# Shaping an antibody interface against a DUF3572 protein

The target is a DUF3572 family protein from Martelella, possibly a single domain of it. Its site combines several helical surfaces with adjoining loops, and the binder is an antibody Fv, numbered sequentially along each chain. Structures and binding effects here are computed, so experiments could tell a different story.

Target: MQHFQKETEKTAPDEDLAIAILVWLSNEPDMLNRFCALSGVEAGQLRALTEDPGFERAMIGFIAGHEPTLMAFCNDNGIAPETISRAWQKLEYGEGSGR

Starting design: VH: QVQLQESGPGLVAPSQSLSITCTVSGFSLSDYIMNWVRQPPGKGLEWLGMILIIDIPLYNSALKSRLSISKDNSKSQVFLKMNSLHTDDTARYYCARVDKTGALYWGQGTTVTVSS VL: DIVLTQSPASLSASVGETVTITCRASGNIDIQLAWYQQKQGKSPQLLVYYVDKLEDGVPSRFSGSGSGTQYSLKINSLQPDDFGSYYCQHTGYPLTFGGGTKLEIK

Folding the sequences together gives this model.
């Protein structure tokens, strides 16, 4: 059995995707407020979040965790939802691996 | 009606810093992400960075250590600073407004020559 | 970062001809592609966004197409005003540009 080999290494550099989500949130005040409320991050702390080791997980998890939000982001940015799903699965799959 | 006007130093010596101001009219900087792009003579376009509506700058990773982007919404101005100039930084520098489609609407640009 | 490879780098054509310029992306960019025209000494001007949507005021002889990693700009019935340089752009983060195509009169 040929293991599922990887178009995925080319499909989503997680940092670039996380930044694209931040860019989208900056244009979506309601979504930005929801992100801040759910994550506990204040709007004034968003710059510091971009340097935090959990940045990719915070951004991608927010989008992936709510299908209407996922679809809104993907439609606004012309990104296939599967790109987000793959990125989120990669973050979850790596969870607990002894980092 | 929408206008973007870049103003820069023209000629700068190597190792010094470049500062360019983009003055906008016909829209508010609190509503749009702004970008900087450059074009060396006879060459293509290179994205330098952007500043988000929420005042977070993002940079081309290859140039990040030398770039600073900021803005002043009340003055309708966006600022680009680039440190440690080389002759290869000779280019026409543009500011550009972007909308939600990702399309860029360009200023007229200002030429900067880096030479001794 | 997405690398965009335009071809050809330069092209000679006559008024009235139809030409096609291609832009190949190093990875799937979905609909995150725009095209610009730059006339000598001028700023780039938007022609097409979201792959195939014409900017207001752009003549219908311009058309964009493509998906995934392969994209094209077609110019039917070239006019004298169409000669100049053309650039494709990845509109997602980080923004990148193709190397350009110079369209010259034959």
């Amino acid at each position: 059995m040929q293991h599922f080999q990887k178009e995925t290494e080319k499909t989503a550099p997680d940092e670039d995707l996380a930044i694209a989500i931040l860019v989208w949130l900056s244009n979506e005040p309601d979504m930005l407020n929801r992100f801040c409320a759910l994550s506990g991050v204040e709007a004034g702390q968003l710059r510091a979040l971009t340097e935090d080791p959990g940045f990719e997980r915070a951004m991608i998890g927010f989008i992936a965790g709510h299908e209407p939000t996922l679809m809104a982001f993907c439609n606004d940015n012309g990104i296939a939802p599967e790109t987000i799903s793959r990125a989120w699965q990669k973050l979850e799959y790596g969870e607990g691996s002894g980092r | 009606q929408v206008q973007l006007q870049e103003s820069g130093p023209g000629l700068v010596a190597p190792s010094q810093s470049l500062s360019i101001t983009c003055t906008v009219s016909g829209f508010s900087l609190s509503d749009y992400i702004m970008n900087w792009v450059r074009q060396p003579p006879g060459k293509g376009l290179e994205w330098l960075g952007m500043i988000l509506i929420i005042d977070i700058p993002l940079y081309n990773s290859a140039l990040k250590s030398r770039l600073s982007i900021s803005k002043d919404n009340s003055k309708s101005q966006v600022f680009l600073k680039m440190n440690s100039l080389h002759t290869d930084d000779t280019a026409r520098y543009y500011c550009a407004r972007v909308d939600k489609t990702g399309a860029l609407y360009w200023g007229q640009g200002t030429t900067v020559t880096v030479s001794s | 970062d997405i690398v965009l490879t335009q071809s050809p780098a330069s092209l000679s054509a006559s008024v009235g001809e139809t030409v096609t310029i291609t832009c190949r992306a190093s990875g799937n960019i979905d609909i995150q592609l725009a095209w610009y025209q730059q006339k000598q000494g001028k700023s780039p001007q938007l022609l097409v966004y979201y792959v195939d949507k014409l900017e207001d005021g752009v003549p219908s002889r311009f058309s964009g197409s493509g998906s995934g990693t392969q994209y094209s700009l077609k110019i039917n019935s070239l006019q004298p005003d169409d000669f100049g340089s053309y650039y494709c752009q990845h509109t997602g983060y980080p923004l990148t540009f193709g190397g350009g195509t110079k369209l010259e009169i034959k």

Each variant is compared with the template, the best design so far.

## The light-chain loops and their heavy-chain neighbours

Problem: What does changing light tyrosine 93 to aspartate do?

Solution: Predicted affinity falls sharply, and no reliable pose emerges. In the template, this CDR-L3 ring rests on target Asp16, Ile19 and Ala20. Aspartate probably gives up hydrophobic contact while bringing negative charge near Asp16.

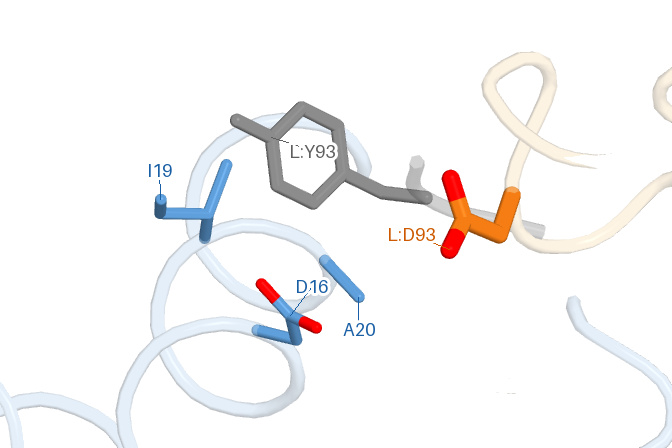
Light tyrosine 93 to aspartate, overlaid on the template pose by target Asp16, Ile19 and Ala20, with the old side chain gray, the new orange and the target blue. Throughout, dashed lines are the polar contacts of just the one model drawn; the text counts only contacts that most of the models share.

Problem: What follows from heavy proline 57 to alanine, light aspartate 30 to glutamate and light lysine 53 to glutamate?

Solution: The variant is a poorer predicted binder. Ala57 loses proline's contact with target Arg47, Glu30 still meets target Gly78, and light position 53 has no lasting contact either way. Nearby packing also shifts, so no single cause stands out.

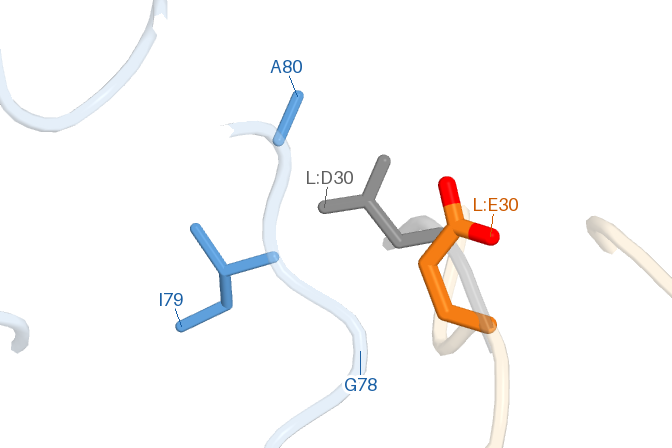
Light aspartate 30 to glutamate, with target Gly78, Ile79 and Ala80.

Problem: How do heavy isoleucine 53 to leucine, light isoleucine 31 to aspartate and light proline 94 to phenylalanine fare together?

Solution: They are predicted to diminish binding greatly. The original residues touch target Asn27, Gly78 and Asp16, respectively. Without a trustworthy pose, the three effects cannot be separated.

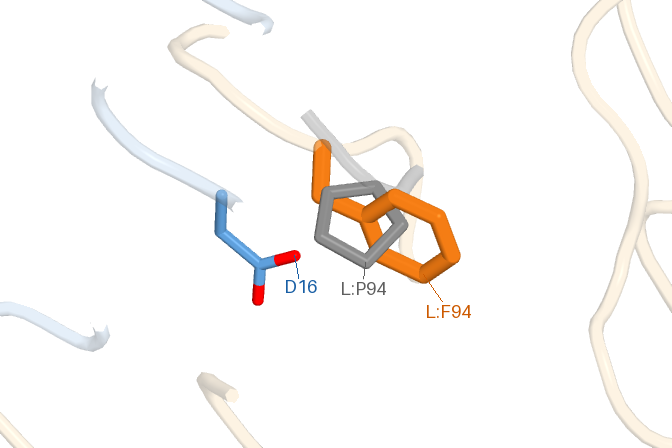
Light proline 94 to phenylalanine, overlaid on the template pose near target Asp16.

Problem: What about light isoleucine 31 to leucine, glutamine 32 to valine and tyrosine 93 to proline?

Solution: Predicted affinity falls steeply, leaving the pose uncertain. Valine cannot reproduce Gln32's hydrogen bond to the target Asn77 backbone, and proline lacks Tyr93's broad face. Either could matter, as could reshaping the contact with target Gly78.

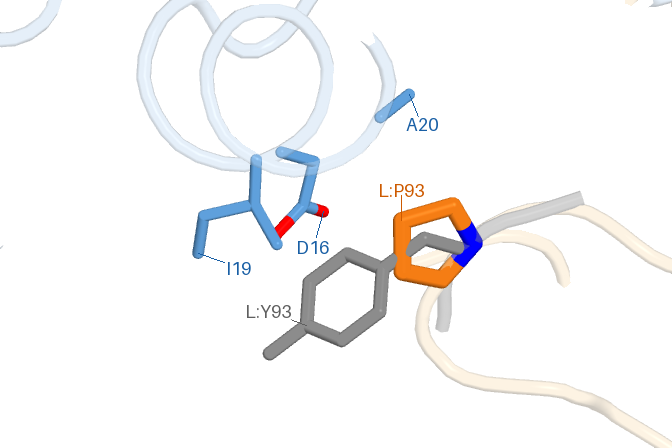
Light tyrosine 93 to proline, overlaid on the template pose by target Asp16, Ile19 and Ala20.

Problem: What comes of heavy isoleucine 33 to tryptophan, with light aspartate 30 to tyrosine and tyrosine 93 to proline?

Solution: This is a much poorer predicted binder, with no dependable pose. Ile33, in CDR-H1, only grazes target Val23, Ser26 and Asn27. Tryptophan might crowd them, but Tyr93's ring is also gone and Asp30's spot beside target Gly78 holds a bulkier residue.

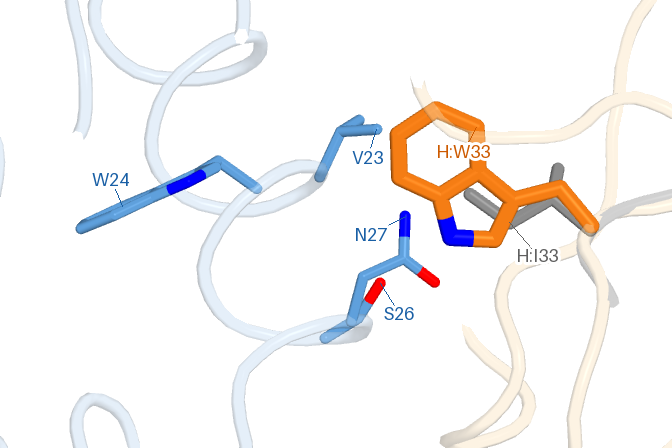
Heavy isoleucine 33 to tryptophan, overlaid on the template pose by target Val23, Ser26 and Asn27.

Problem: How does light tyrosine 50 to lysine compare?

Solution: Predicted affinity holds about level, and the template stays. Tyr50, in CDR-L2, hydrogen-bonds to the target Asp76 backbone, while lysine finds no steady partner despite its opposite charge. That bond seems dispensable here.

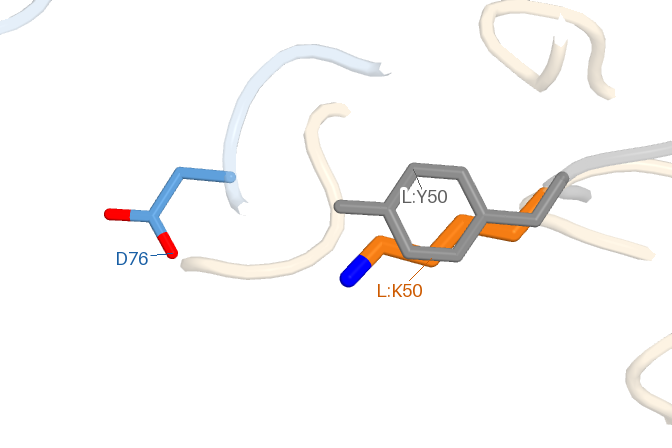
Light tyrosine 50 to lysine, with target Asp76.

Problem: What happens with heavy isoleucine 33 to leucine, plus light isoleucine 31 to phenylalanine and glutamine 32 to leucine?

Solution: Predicted affinity falls a long way, and the model cannot settle on a pose. Leucine cannot supply Gln32's bond to target Asn77, and phenylalanine adds bulk beside target Gly78. The altered branching at heavy position 33 may contribute too.

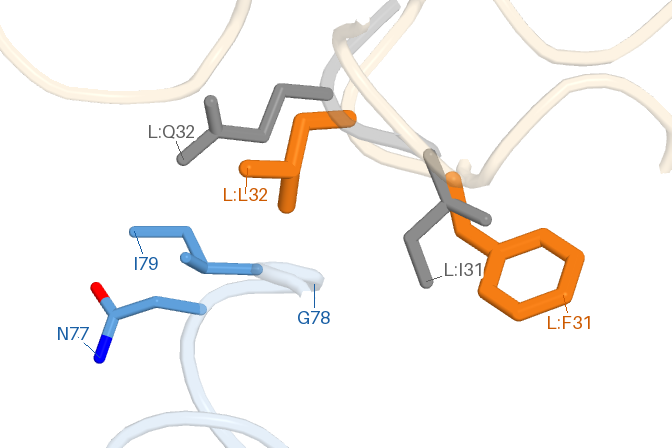
Light glutamine 32 to leucine and isoleucine 31 to phenylalanine, overlaid on the template pose by target Asn77, Gly78 and Ile79.

## CDR-H2 against the target helix

Problem: What is the effect of heavy isoleucine 53 to threonine?

Solution: Predicted affinity rises, and this variant becomes the template. Isoleucine leans on target Asn27, whereas threonine hydrogen-bonds to the target Ser26 backbone. A smaller residue probably suits this polar end of the helix.

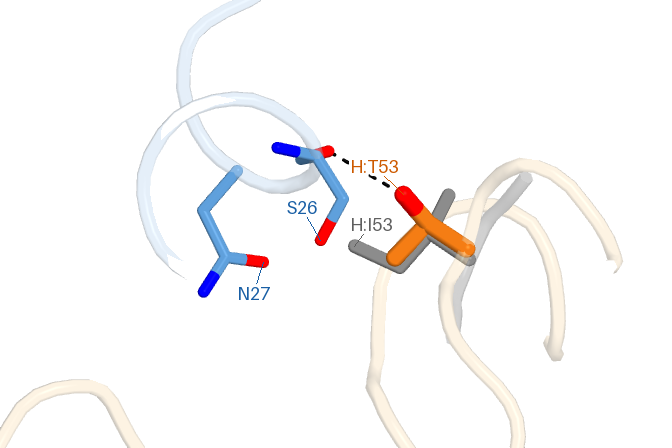
Heavy isoleucine 53 to threonine, with target Ser26 and Asn27.

Problem: What does heavy leucine 52 to tyrosine do?

Solution: It is predicted to diminish binding severely, and no convincing pose remains. Leu52 nestles against target Leu22, Val23 and Ser26, where a long, rigid ring probably has no room.

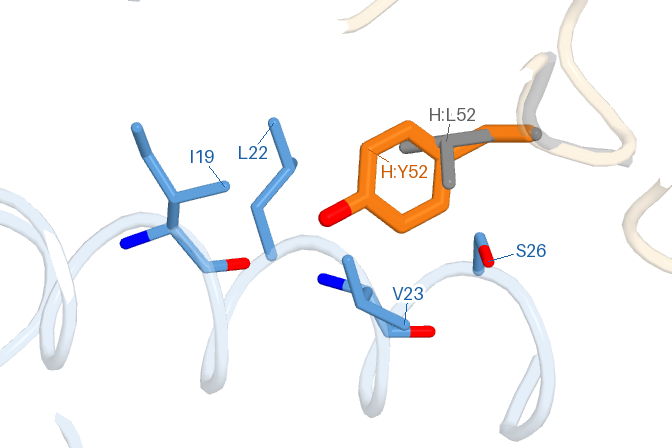
Heavy leucine 52 to tyrosine, overlaid on the template pose by target Leu22, Val23 and Ser26.

Problem: And heavy leucine 58 to phenylalanine?

Solution: This substitution is predicted to boost binding and joins the template. Leucine reaches only target Ile19, while phenylalanine also reaches Leu22, apparently covering more of the helix's hydrophobic face.

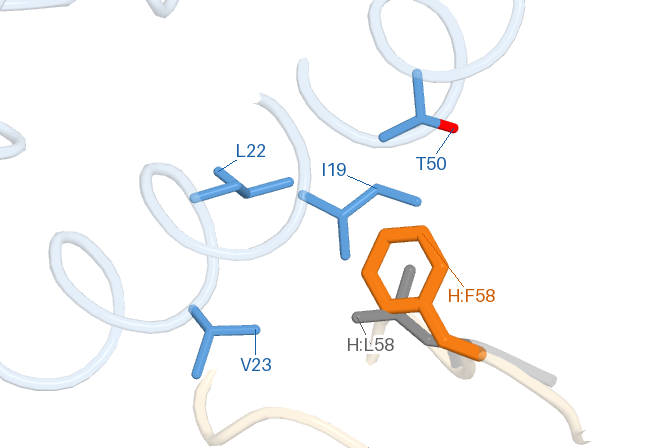
Heavy leucine 58 to phenylalanine, with target Ile19, Leu22, Val23 and Thr50.

## CDR-L1 and the loop around target Gly78

Problem: How does light aspartate 30 to glutamate fare alone?

Solution: Predicted affinity is essentially unchanged, so Asp30 stays. Glutamate keeps the contact with target Gly78 and loses Ile79, while heavy Pro57 settles against target Arg47. The extra length brings no evident benefit.

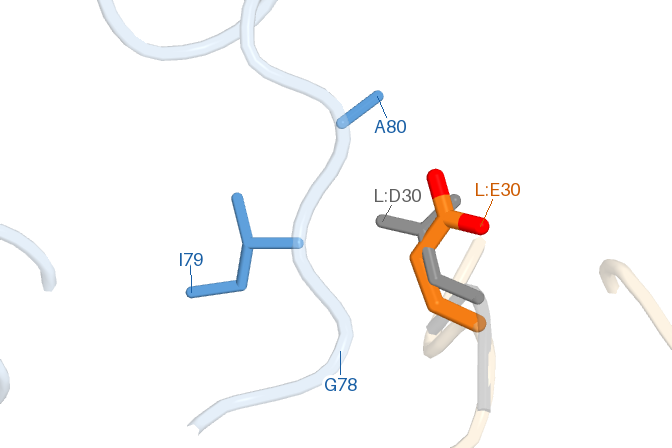
Light aspartate 30 to glutamate, with target Gly78, Ile79 and Ala80.

Problem: What results from heavy isoleucine 33 to threonine, heavy threonine 53 to proline and light isoleucine 31 to lysine?

Solution: The variant is a better predicted binder, and all three substitutions carry forward. Thr33 still only brushes the helix, and Pro53 trades the hydrogen bond for packing on target Ser26. Lys31 keeps a backbone-to-backbone bond with target Gly78, which needs no particular side chain.

Elsewhere, heavy Lys100 gains a salt bridge to target Asp76, light Tyr50 packs against that residue, and light Asp30 reaches target Ala80. Light Gln32 loses its bond to Asn77, and light Pro94 eases off Asp16. The gain may reflect this overall resettling, and no substitution earns the credit alone.

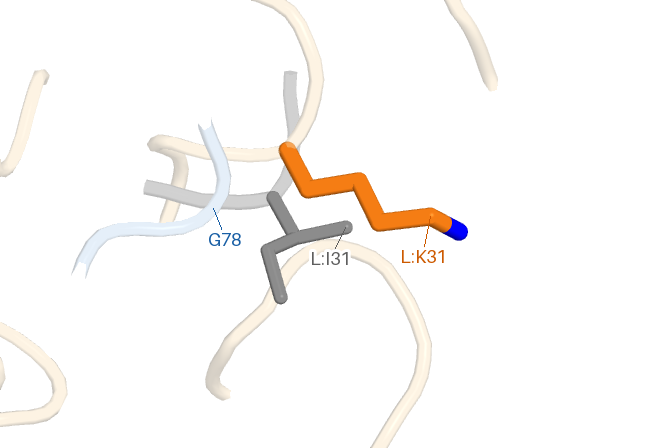
Light isoleucine 31 to lysine, with target Gly78.

## CDR-L3 and the heavy-chain rim

Problem: What does light proline 94 to asparagine change?

Solution: Predicted affinity falls markedly. Proline only skims target Asp16 and asparagine makes no stable contact, so contacts explain little. Proline's rigidity may hold CDR-L3 in shape for neighbouring Tyr93.

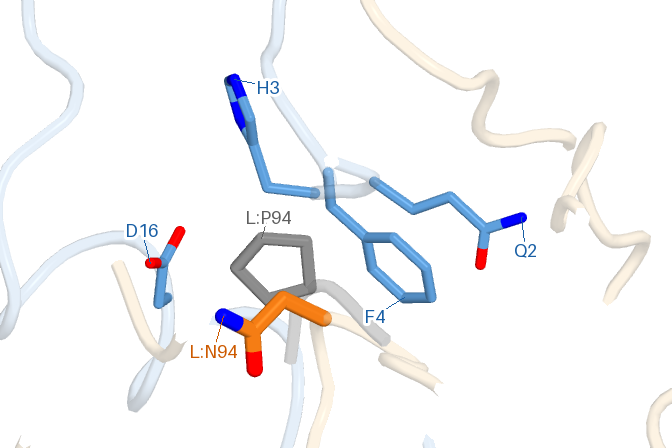
Light proline 94 to asparagine, with target Gln2, His3, Phe4 and Asp16.

Problem: What about heavy proline 57 to alanine by itself?

Solution: It leaves predicted binding much the same, and the template is retained. Only a faint touch on target Arg47 disappears. Since light Glu30 is also neutral alone, the earlier loss with both may stem from light Glu53 or the combination, although the templates differ.

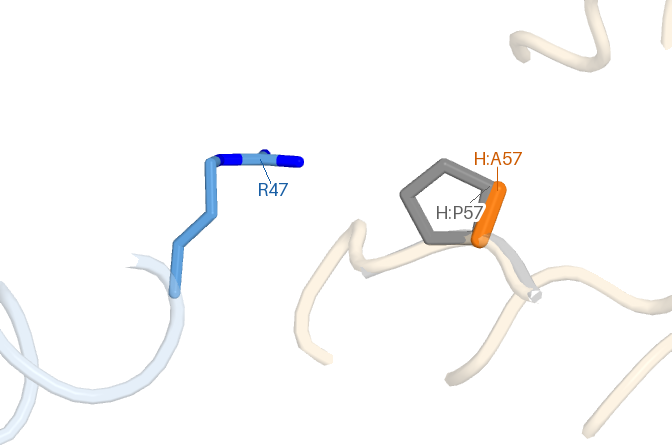
Heavy proline 57 to alanine, with target Arg47.

Problem: How does light tyrosine 93 to leucine perform?

Solution: It gives a poorer predicted binder, despite added heavy-chain packing. Leucine keeps target Ile19 and Ala20 but misses Asp16. Together with the larger drop for aspartate, this suggests that both hydrophobicity and the ring's reach matter.

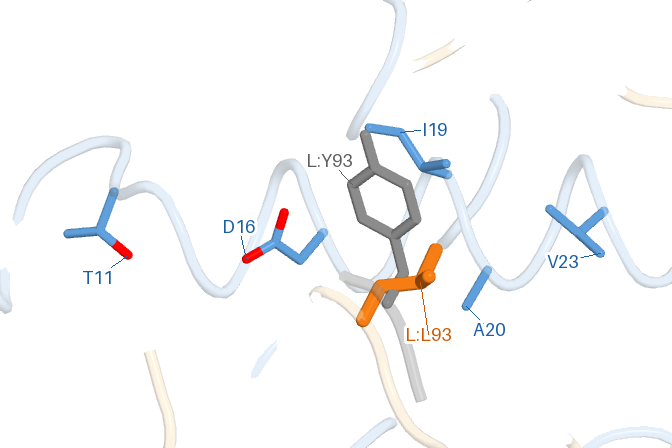
Light tyrosine 93 to leucine, with target Asp16, Ile19 and Ala20.

Problem: What follows from heavy threonine 33 to methionine?

Solution: Predicted affinity falls heavily. Methionine presses on target Val23, but heavy Lys100's salt bridge and light Tyr50's packing at target Asp76 both vanish. The longer side chain may nudge the antibody out of position.

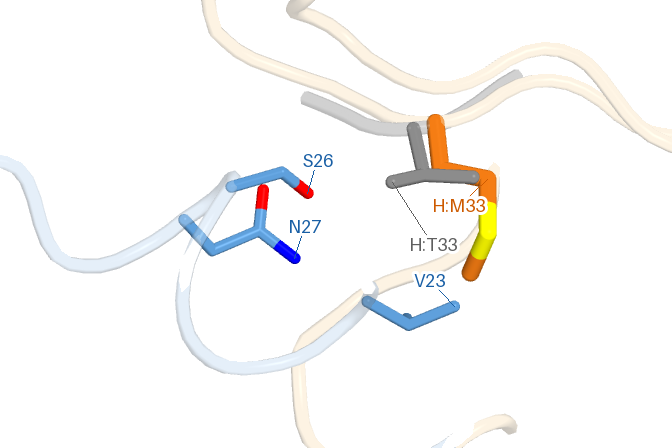
Heavy threonine 33 to methionine, with target Val23, Ser26 and Asn27.

## What the target favors

The best design carries heavy Thr33, Pro53 and Phe58 with light Lys31. It is a far better predicted binder than the start, with a confidently modelled interface.

Final design: VH: QVQLQESGPGLVAPSQSLSITCTVSGFSLSDYTMNWVRQPPGKGLEWLGMILPIDIPFYNSALKSRLSISKDNSKSQVFLKMNSLHTDDTARYYCARVDKTGALYWGQGTTVTVSS VL: DIVLTQSPASLSASVGETVTITCRASGNIDKQLAWYQQKQGKSPQLLVYYVDKLEDGVPSRFSGSGSGTQYSLKINSLQPDDFGSYYCQHTGYPLTFGGGTKLEIK

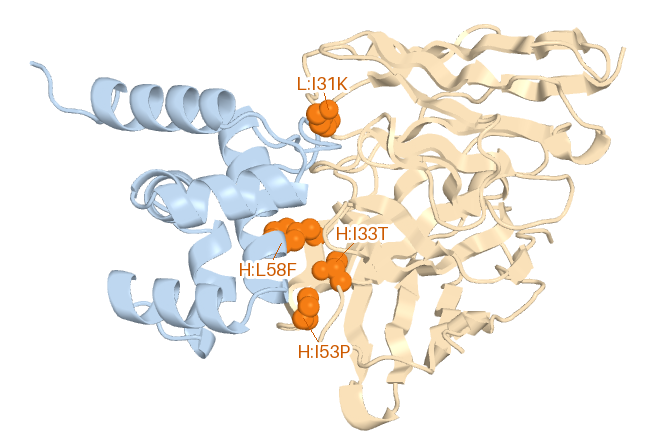
The final complex, with the target pale blue, the binder pale orange and side chains changed from the start as orange spheres.

Along the target helix from Asp16 to Ser26, the predictions favor hydrophobic side chains of well-matched size: aromatic rings at light 93 and heavy 58, leucine at heavy 52, and compact residues at heavy 33 and 53. Proline is favored at light 94, probably for loop shape. Heavy Ile54 and Ile56 add packing on target Ser26, Leu46 and Arg47, though neither is varied.

Around target Asp76 to Thr83, the modelled grip is more polar. Heavy Lys100 pairs with Asp76, light Lys31 bonds to the Gly78 backbone, and light Asp30 hydrogen-bonds to Ala80 and Thr83. Light position 50 and heavy position 57 appear more forgiving.

The predictions argue against an acid or loss of the ring at light 93, asparagine at light 94, tyrosine at heavy 52 and a long side chain at heavy 33.